# Redesigning a nanobody against ketopantoate hydroxymethyltransferase

The target was ketopantoate hydroxymethyltransferase from *Paenibacillus*.

Target sequence: MDQEILNDLALHLNSRITKVVLNGVYEITDFIVKEVTASTVVLNFLIPADDVSLVTLIEVKGDNLRISSKPVNVPITSDNLMLETFDITEVTN

Starting nanobody, numbered sequentially along the chain: QLQLVESGGGLVQAGGSMRLSCAASRNIKNYYDGWHRQAPGKQRELVAKIRIDSTYYADSVKGRFTISRDNTKNTVYLQMNSLKVEDTAVYYCAAEAILKGKVYWGQGTQVTVSS

All structures and binding outcomes described here were computed, and none was measured.

## Variant 1

Three binder changes came together: Y31->F, R51->H and L99->F. Y31 had hydrogen-bonded to target D51, and R51 to the backbone of target V25. L99 had nestled among target N23, V25, Y26 and V52, its backbone bonding to target S53.

The combination was predicted to weaken binding greatly and was dropped. No reliable bound arrangement emerged, and the loss could not be assigned to any one change.

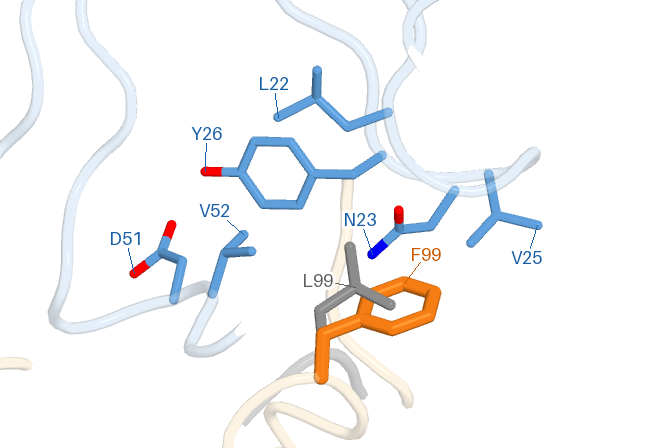
Binder change L99->F near target L22, N23, V25, Y26, D51 and V52, with the old side chain gray, the new one orange and target residues blue. Throughout, dashed lines are the polar contacts of just the one model drawn; the discussion ignores those that don't recur across predictions.

## Variant 2

S54->D altered a CDR2 residue of the starting binder that had no lasting contact with the target. Predicted binding stayed about the same, and serine was retained. The aspartate found no partner either, which probably explained why its charge mattered so little.

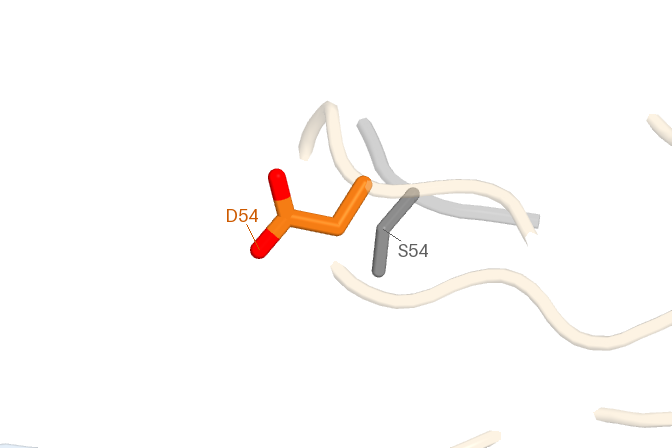
Binder change S54->D, with no target residue near enough to show.

## Variant 3

In the binder's CDR1, N30->I replaced an asparagine that lay against target Y26 and E27 and hydrogen-bonded to the E27 backbone. This change was predicted to weaken binding severely and was discarded. The nanobody could no longer be placed with confidence. Isoleucine is similar in size but branched and nonpolar, so losing the amide's hydrogen bond was a likely cause.

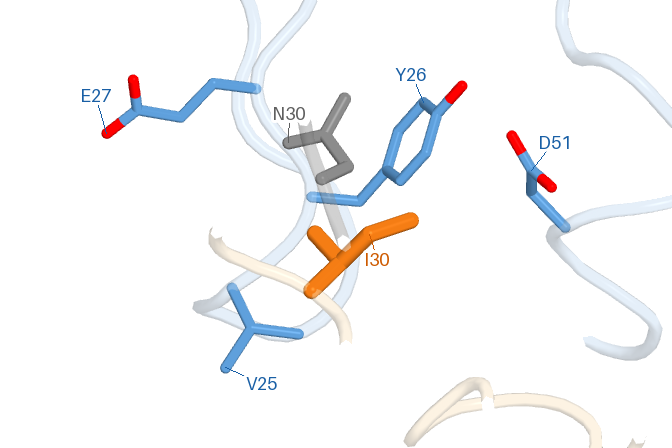
Binder change N30->I beside target V25, Y26, E27 and D51.

## Variant 4

The binder received Y31->F, D33->T and R51->E. Y31 had touched and hydrogen-bonded to target D51, D33 had no stable partner, and R51 had bonded to the backbone of target V25. Together the changes were predicted to strengthen binding, giving a new best design so far.

F31 only grazed target D51, while T33 and E51 made no lasting contact. Binder L99 gained contact with target L22, and binder K100 with target D50 and D51, although binder R26 lost its salt bridge to target D50. CDR3 may have settled more closely, but no single change could be credited.

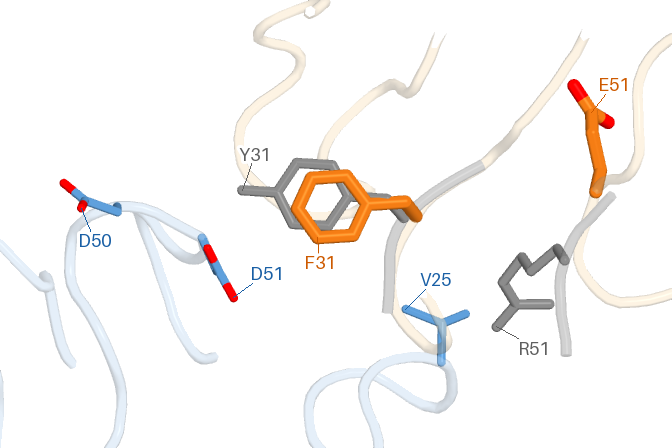
Binder changes Y31->F and R51->E with target V25, D50 and D51.

## Variant 5

A97->P changed a binder CDR3 alanine that only brushed target D51. Proline was predicted to strengthen binding greatly and was carried forward.

Its ring rested against target D51, while binder K100 lost a backbone hydrogen bond to that residue. Because proline restricts backbone rotation, it may have both filled space and steadied the loop carrying binder L99.

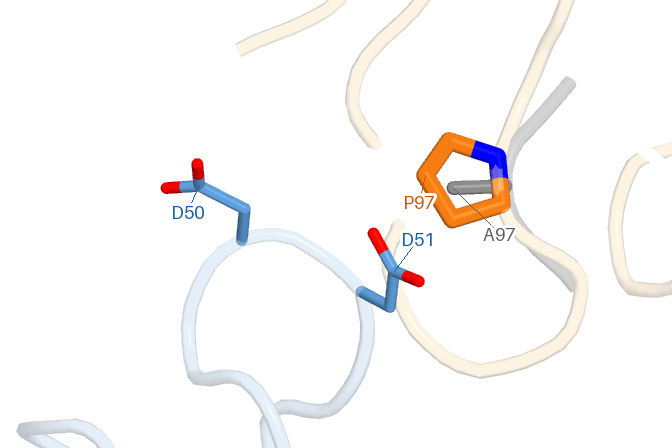
Binder change A97->P next to target D50 and D51.

## Variant 6

F31->N removed a binder ring that now leaned on target D51. The change was predicted to weaken binding sharply, so phenylalanine stayed.

N31 had no stable target contact. Binder K100 regained its backbone bond to target D51, but binder I52 left target V25 and binder L99 lost a hydrogen bond to target S53. These scattered effects suggested that the ring helped position the neighboring loops.

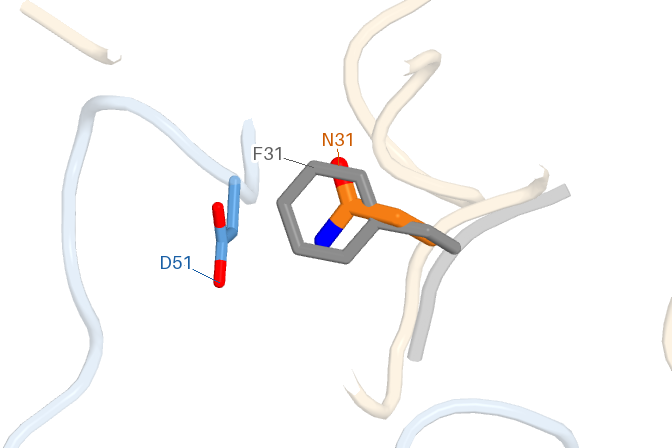
Binder change F31->N beside target D51.

## Variant 7

This variant combined N30->Y, P97->R and I98->Y in the binder. The old residues had contacted target Y26 and E27, target D51, and target V25, respectively. The set was predicted to weaken binding drastically and was not kept.

No dependable model of the complex resulted. Three larger side chains may have crowded the interface, though their separate effects were unknown.

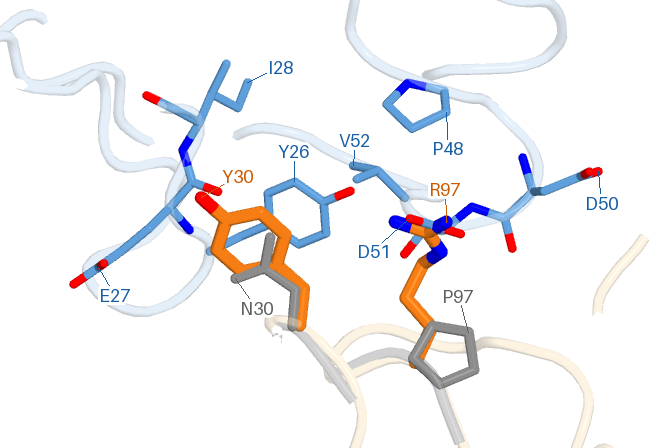
Binder changes N30->Y and P97->R, overlaid on the earlier design's pose, near target Y26, E27, D50 and D51.

## Variant 8

In the binder's CDR2, T55->I replaced a threonine with no persistent target contact. It was predicted to leave binding essentially unchanged and was not adopted. Isoleucine also stayed clear of the target, so its extra hydrophobic surface presumably had nothing there to cover.

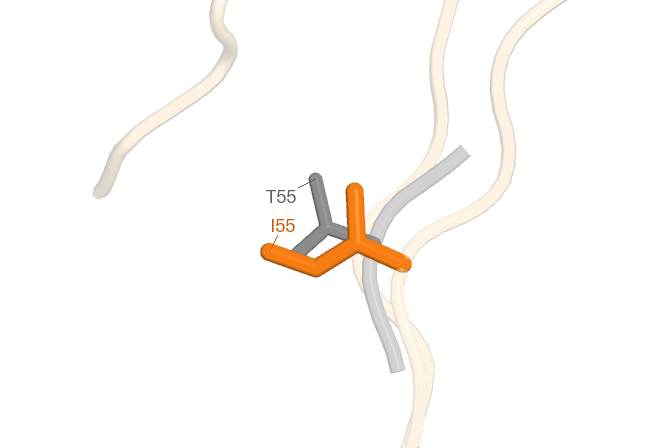
Binder change T55->I, with no target residue close enough to draw.

## Variant 9

Y104->K exchanged a binder CDR3 tyrosine that lightly touched target D50. Lysine was predicted to weaken binding, and the tyrosine remained.

Despite its complementary charge, K104 formed no steady contact, and the backbone of binder Q1 lost its hydrogen bond to target D50. The ring may have helped hold the nanobody's N terminus in place.

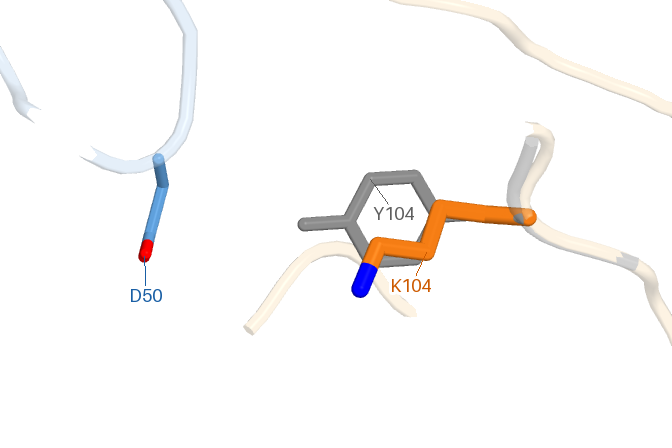
Binder change Y104->K near target D50.

## Variant 10

G101->E added an acidic side chain at a binder CDR3 position that had no stable target contact. The change was predicted to strengthen binding and became part of the best design so far. E101 did not steadily engage the target either, so the contacts left the gain unexplained.

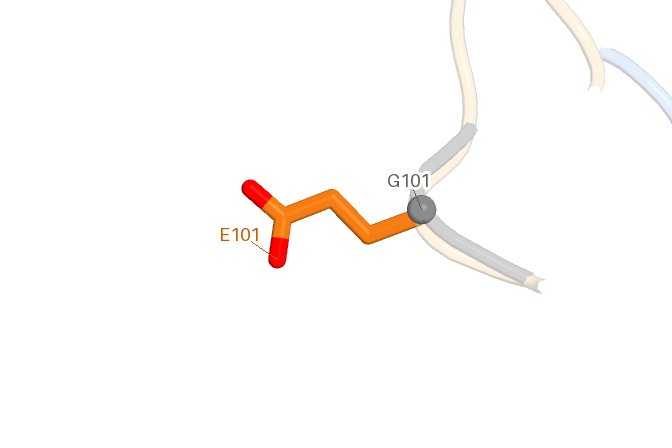
Binder change G101->E, with no target residue within drawing range.

## Variant 11

The binder changes K29->E, N30->R and P97->Y were made together. K29 had hydrogen-bonded to target T29, N30 had engaged target Y26 and the E27 backbone, and P97 had pressed on target D51. The trio was predicted to weaken binding greatly and was set aside.

The nanobody's position became uncertain. Charge reversal, added bulk and loss of proline's rigidity could each have contributed.

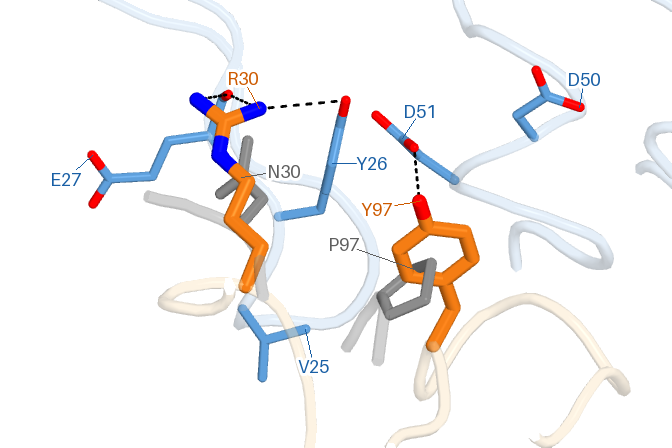
Binder changes N30->R and P97->Y with target V25, Y26, E27, D50 and D51.

## Variant 12

L99->I swapped a binder leucine for its isomer. The leucine had sat among target L22, N23, V25, Y26 and V52, with its backbone hydrogen-bonded to target S53. The swap was predicted to weaken binding severely, and leucine was kept.

No convincing bound structure remained. Isoleucine is similarly hydrophobic but branches closer to the backbone, which suggested that this site selected for shape.

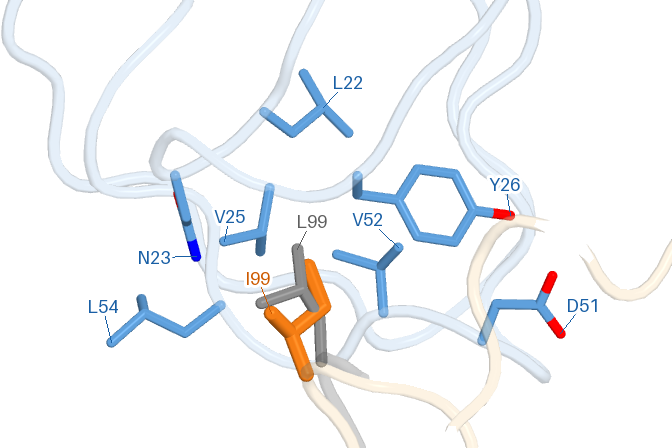
Binder change L99->I among target L22, N23, V25, Y26 and V52.

## Variant 13

I98->T placed a smaller, more polar residue where binder I98 had rested on target V25. Little difference in binding was predicted, and isoleucine stayed.

T98 skimmed target V25 and Y26, and binder K100 gained a backbone hydrogen bond with target D51. That bond may have offset the looser packing, or the packing may have contributed little.

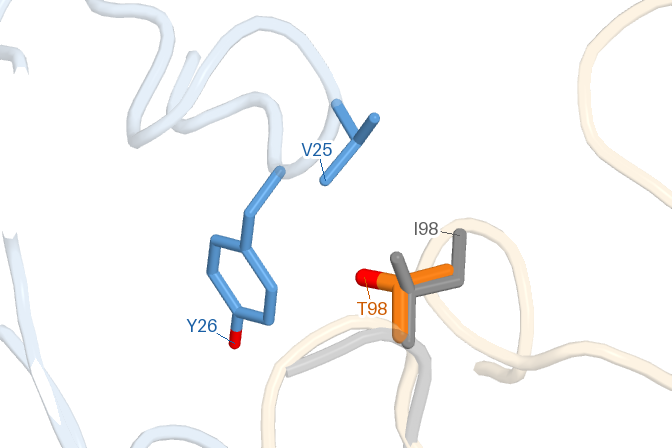
Binder change I98->T beside target V25 and Y26.

## Variant 14

F31->R introduced a positive charge in place of a binder ring that, in the best design so far, only grazed target D51. Arginine was predicted to weaken binding by a wide margin and was rejected.

R31 formed a salt bridge with target D51, but binder R26 switched its own bridge from target D51 to D50, and binder I52 lost touch with target V25. The new ion pair apparently could not replace the ring's structural support.

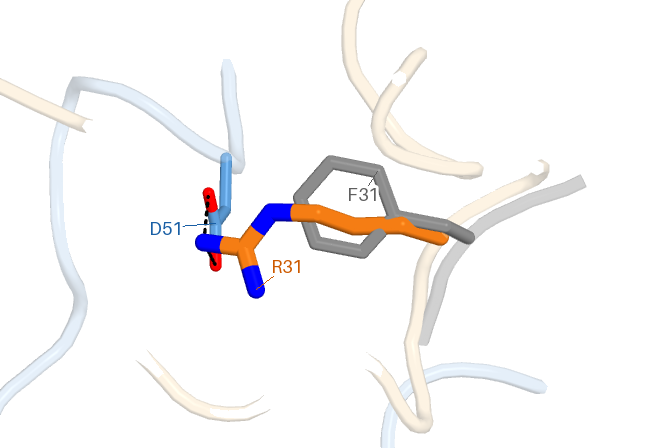
Binder change F31->R next to target D51.

## Variant 15

With N30->K, the binder gave up the asparagine that touched target Y26 and bonded to the backbone of target E27. This was predicted to weaken binding drastically, so asparagine was retained.

The complex could not be modelled reliably. Since both isoleucine and lysine fared poorly here, the short amide's hydrogen-bonding geometry seemed to be what mattered.

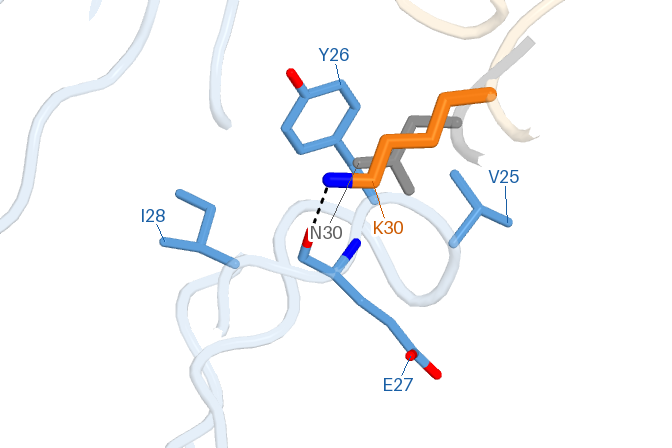
Binder change N30->K near target V25, Y26, E27 and I28.

## Variant 16

F31->V put a small hydrophobic side chain in place of the binder ring that brushed target D51. Valine was predicted to weaken binding greatly and was not carried forward.

V31 had no lasting target contact, although binder K100 gained a backbone bond to target D51. Taken with the asparagine and arginine results, this pointed to a need for aromatic bulk, perhaps to brace the binder's own loops.

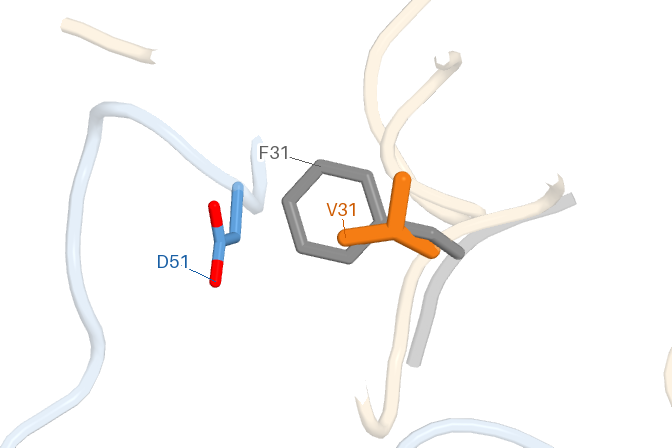
Binder change F31->V with target D51.

## Variant 17

K100->S shortened a binder residue that hydrogen-bonded to the backbone of target A49 and lay along target D51 and V52. The change was predicted to weaken binding sharply, leaving lysine in place.

S100 bonded to the backbones of target D50 and D51 and still touched D51, while binder K102 gained a salt bridge to target D50. These additions apparently did not make up for lysine's reach to target A49 and V52.

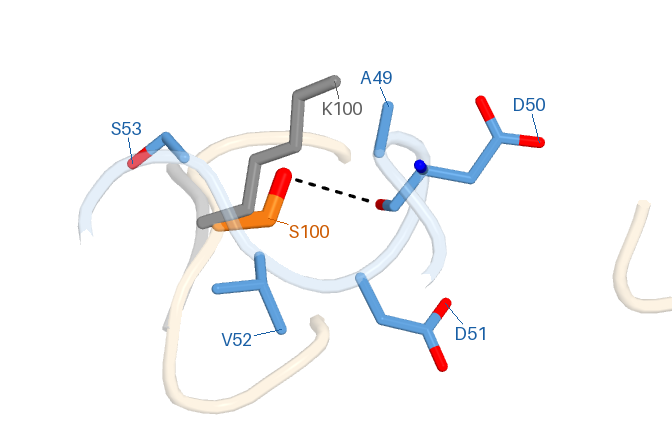
Binder change K100->S alongside target A49, D50, D51, V52 and S53.

## Variant 18

The binder received R26->Y, F31->N and I52->P. R26 had formed a salt bridge with target D51, F31 had lightly touched the same residue, and I52 had leaned on target V25. The combination was predicted to weaken binding severely and was dropped.

Binder Y26 contacted and hydrogen-bonded to target D51, and binder Y104 bonded to the backbone of target D50, but binder N31 and P52 had no steady partners. F31->N had been damaging alone and may have sufficed, leaving the other two effects unresolved.

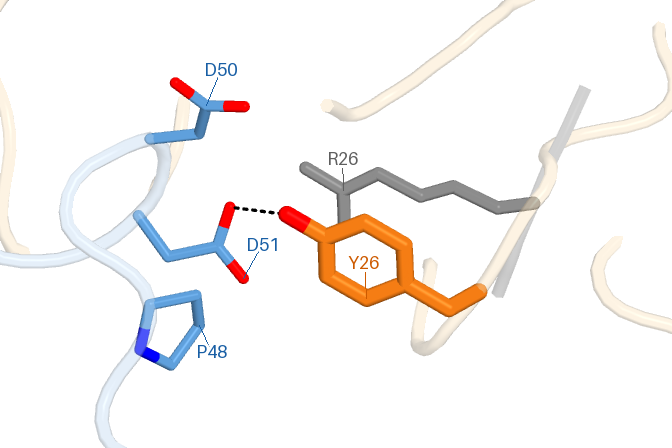
Binder change R26->Y near target P48, D50 and D51.

## The best design and what the target wanted

Variant 10 was the best overall, carrying Y31->F, D33->T, R51->E, A97->P and G101->E. Together these were predicted to strengthen binding greatly over the starting nanobody, and the interface was modelled with confidence.

Final sequence: QLQLVESGGGLVQAGGSMRLSCAASRNIKNFYTGWHRQAPGKQRELVAKIEIDSTYYADSVKGRFTISRDNTKNTVYLQMNSLKVEDTAVYYCAAEPILKEKVYWGQGTQVTVSS

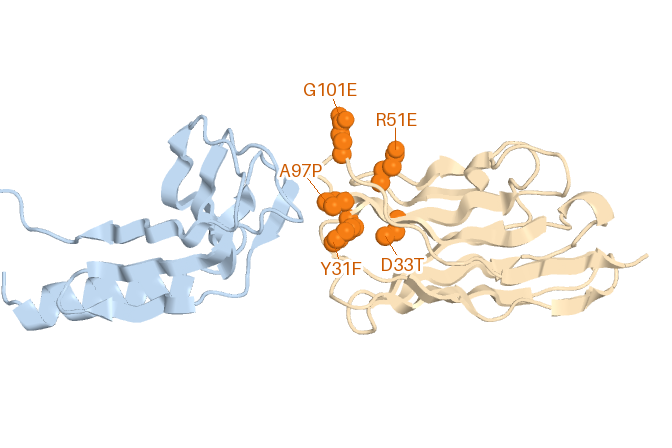
The whole final complex, with the target pale blue, the binder pale orange and side chains that differ from the start as orange spheres.

The predictions favored a binder that gripped both the target strand around V25 to E27 and the acidic target loop from A49 to S53. In CDR3, they favored a rigid proline at 97 against target D51, leucine at 99 in the largely hydrophobic patch, and a long lysine at 100 reaching target A49 and V52. Glutamate at 101 and tyrosine at 104 were preferred despite little or no direct contact.

In CDR1, they favored asparagine at 30 for the target E27 backbone and an aromatic ring at 31. Binder R26, K29 and I52 also made contacts but were never changed alone, while positions 54, 55 and 98 tolerated the single changes tried.

The predictions argued against replacing the amide at binder position 30, removing the ring at 31, moving the branch at 99 or shortening 100. Adding positive charge at 31 or 104 was also disfavored, even with target aspartates nearby.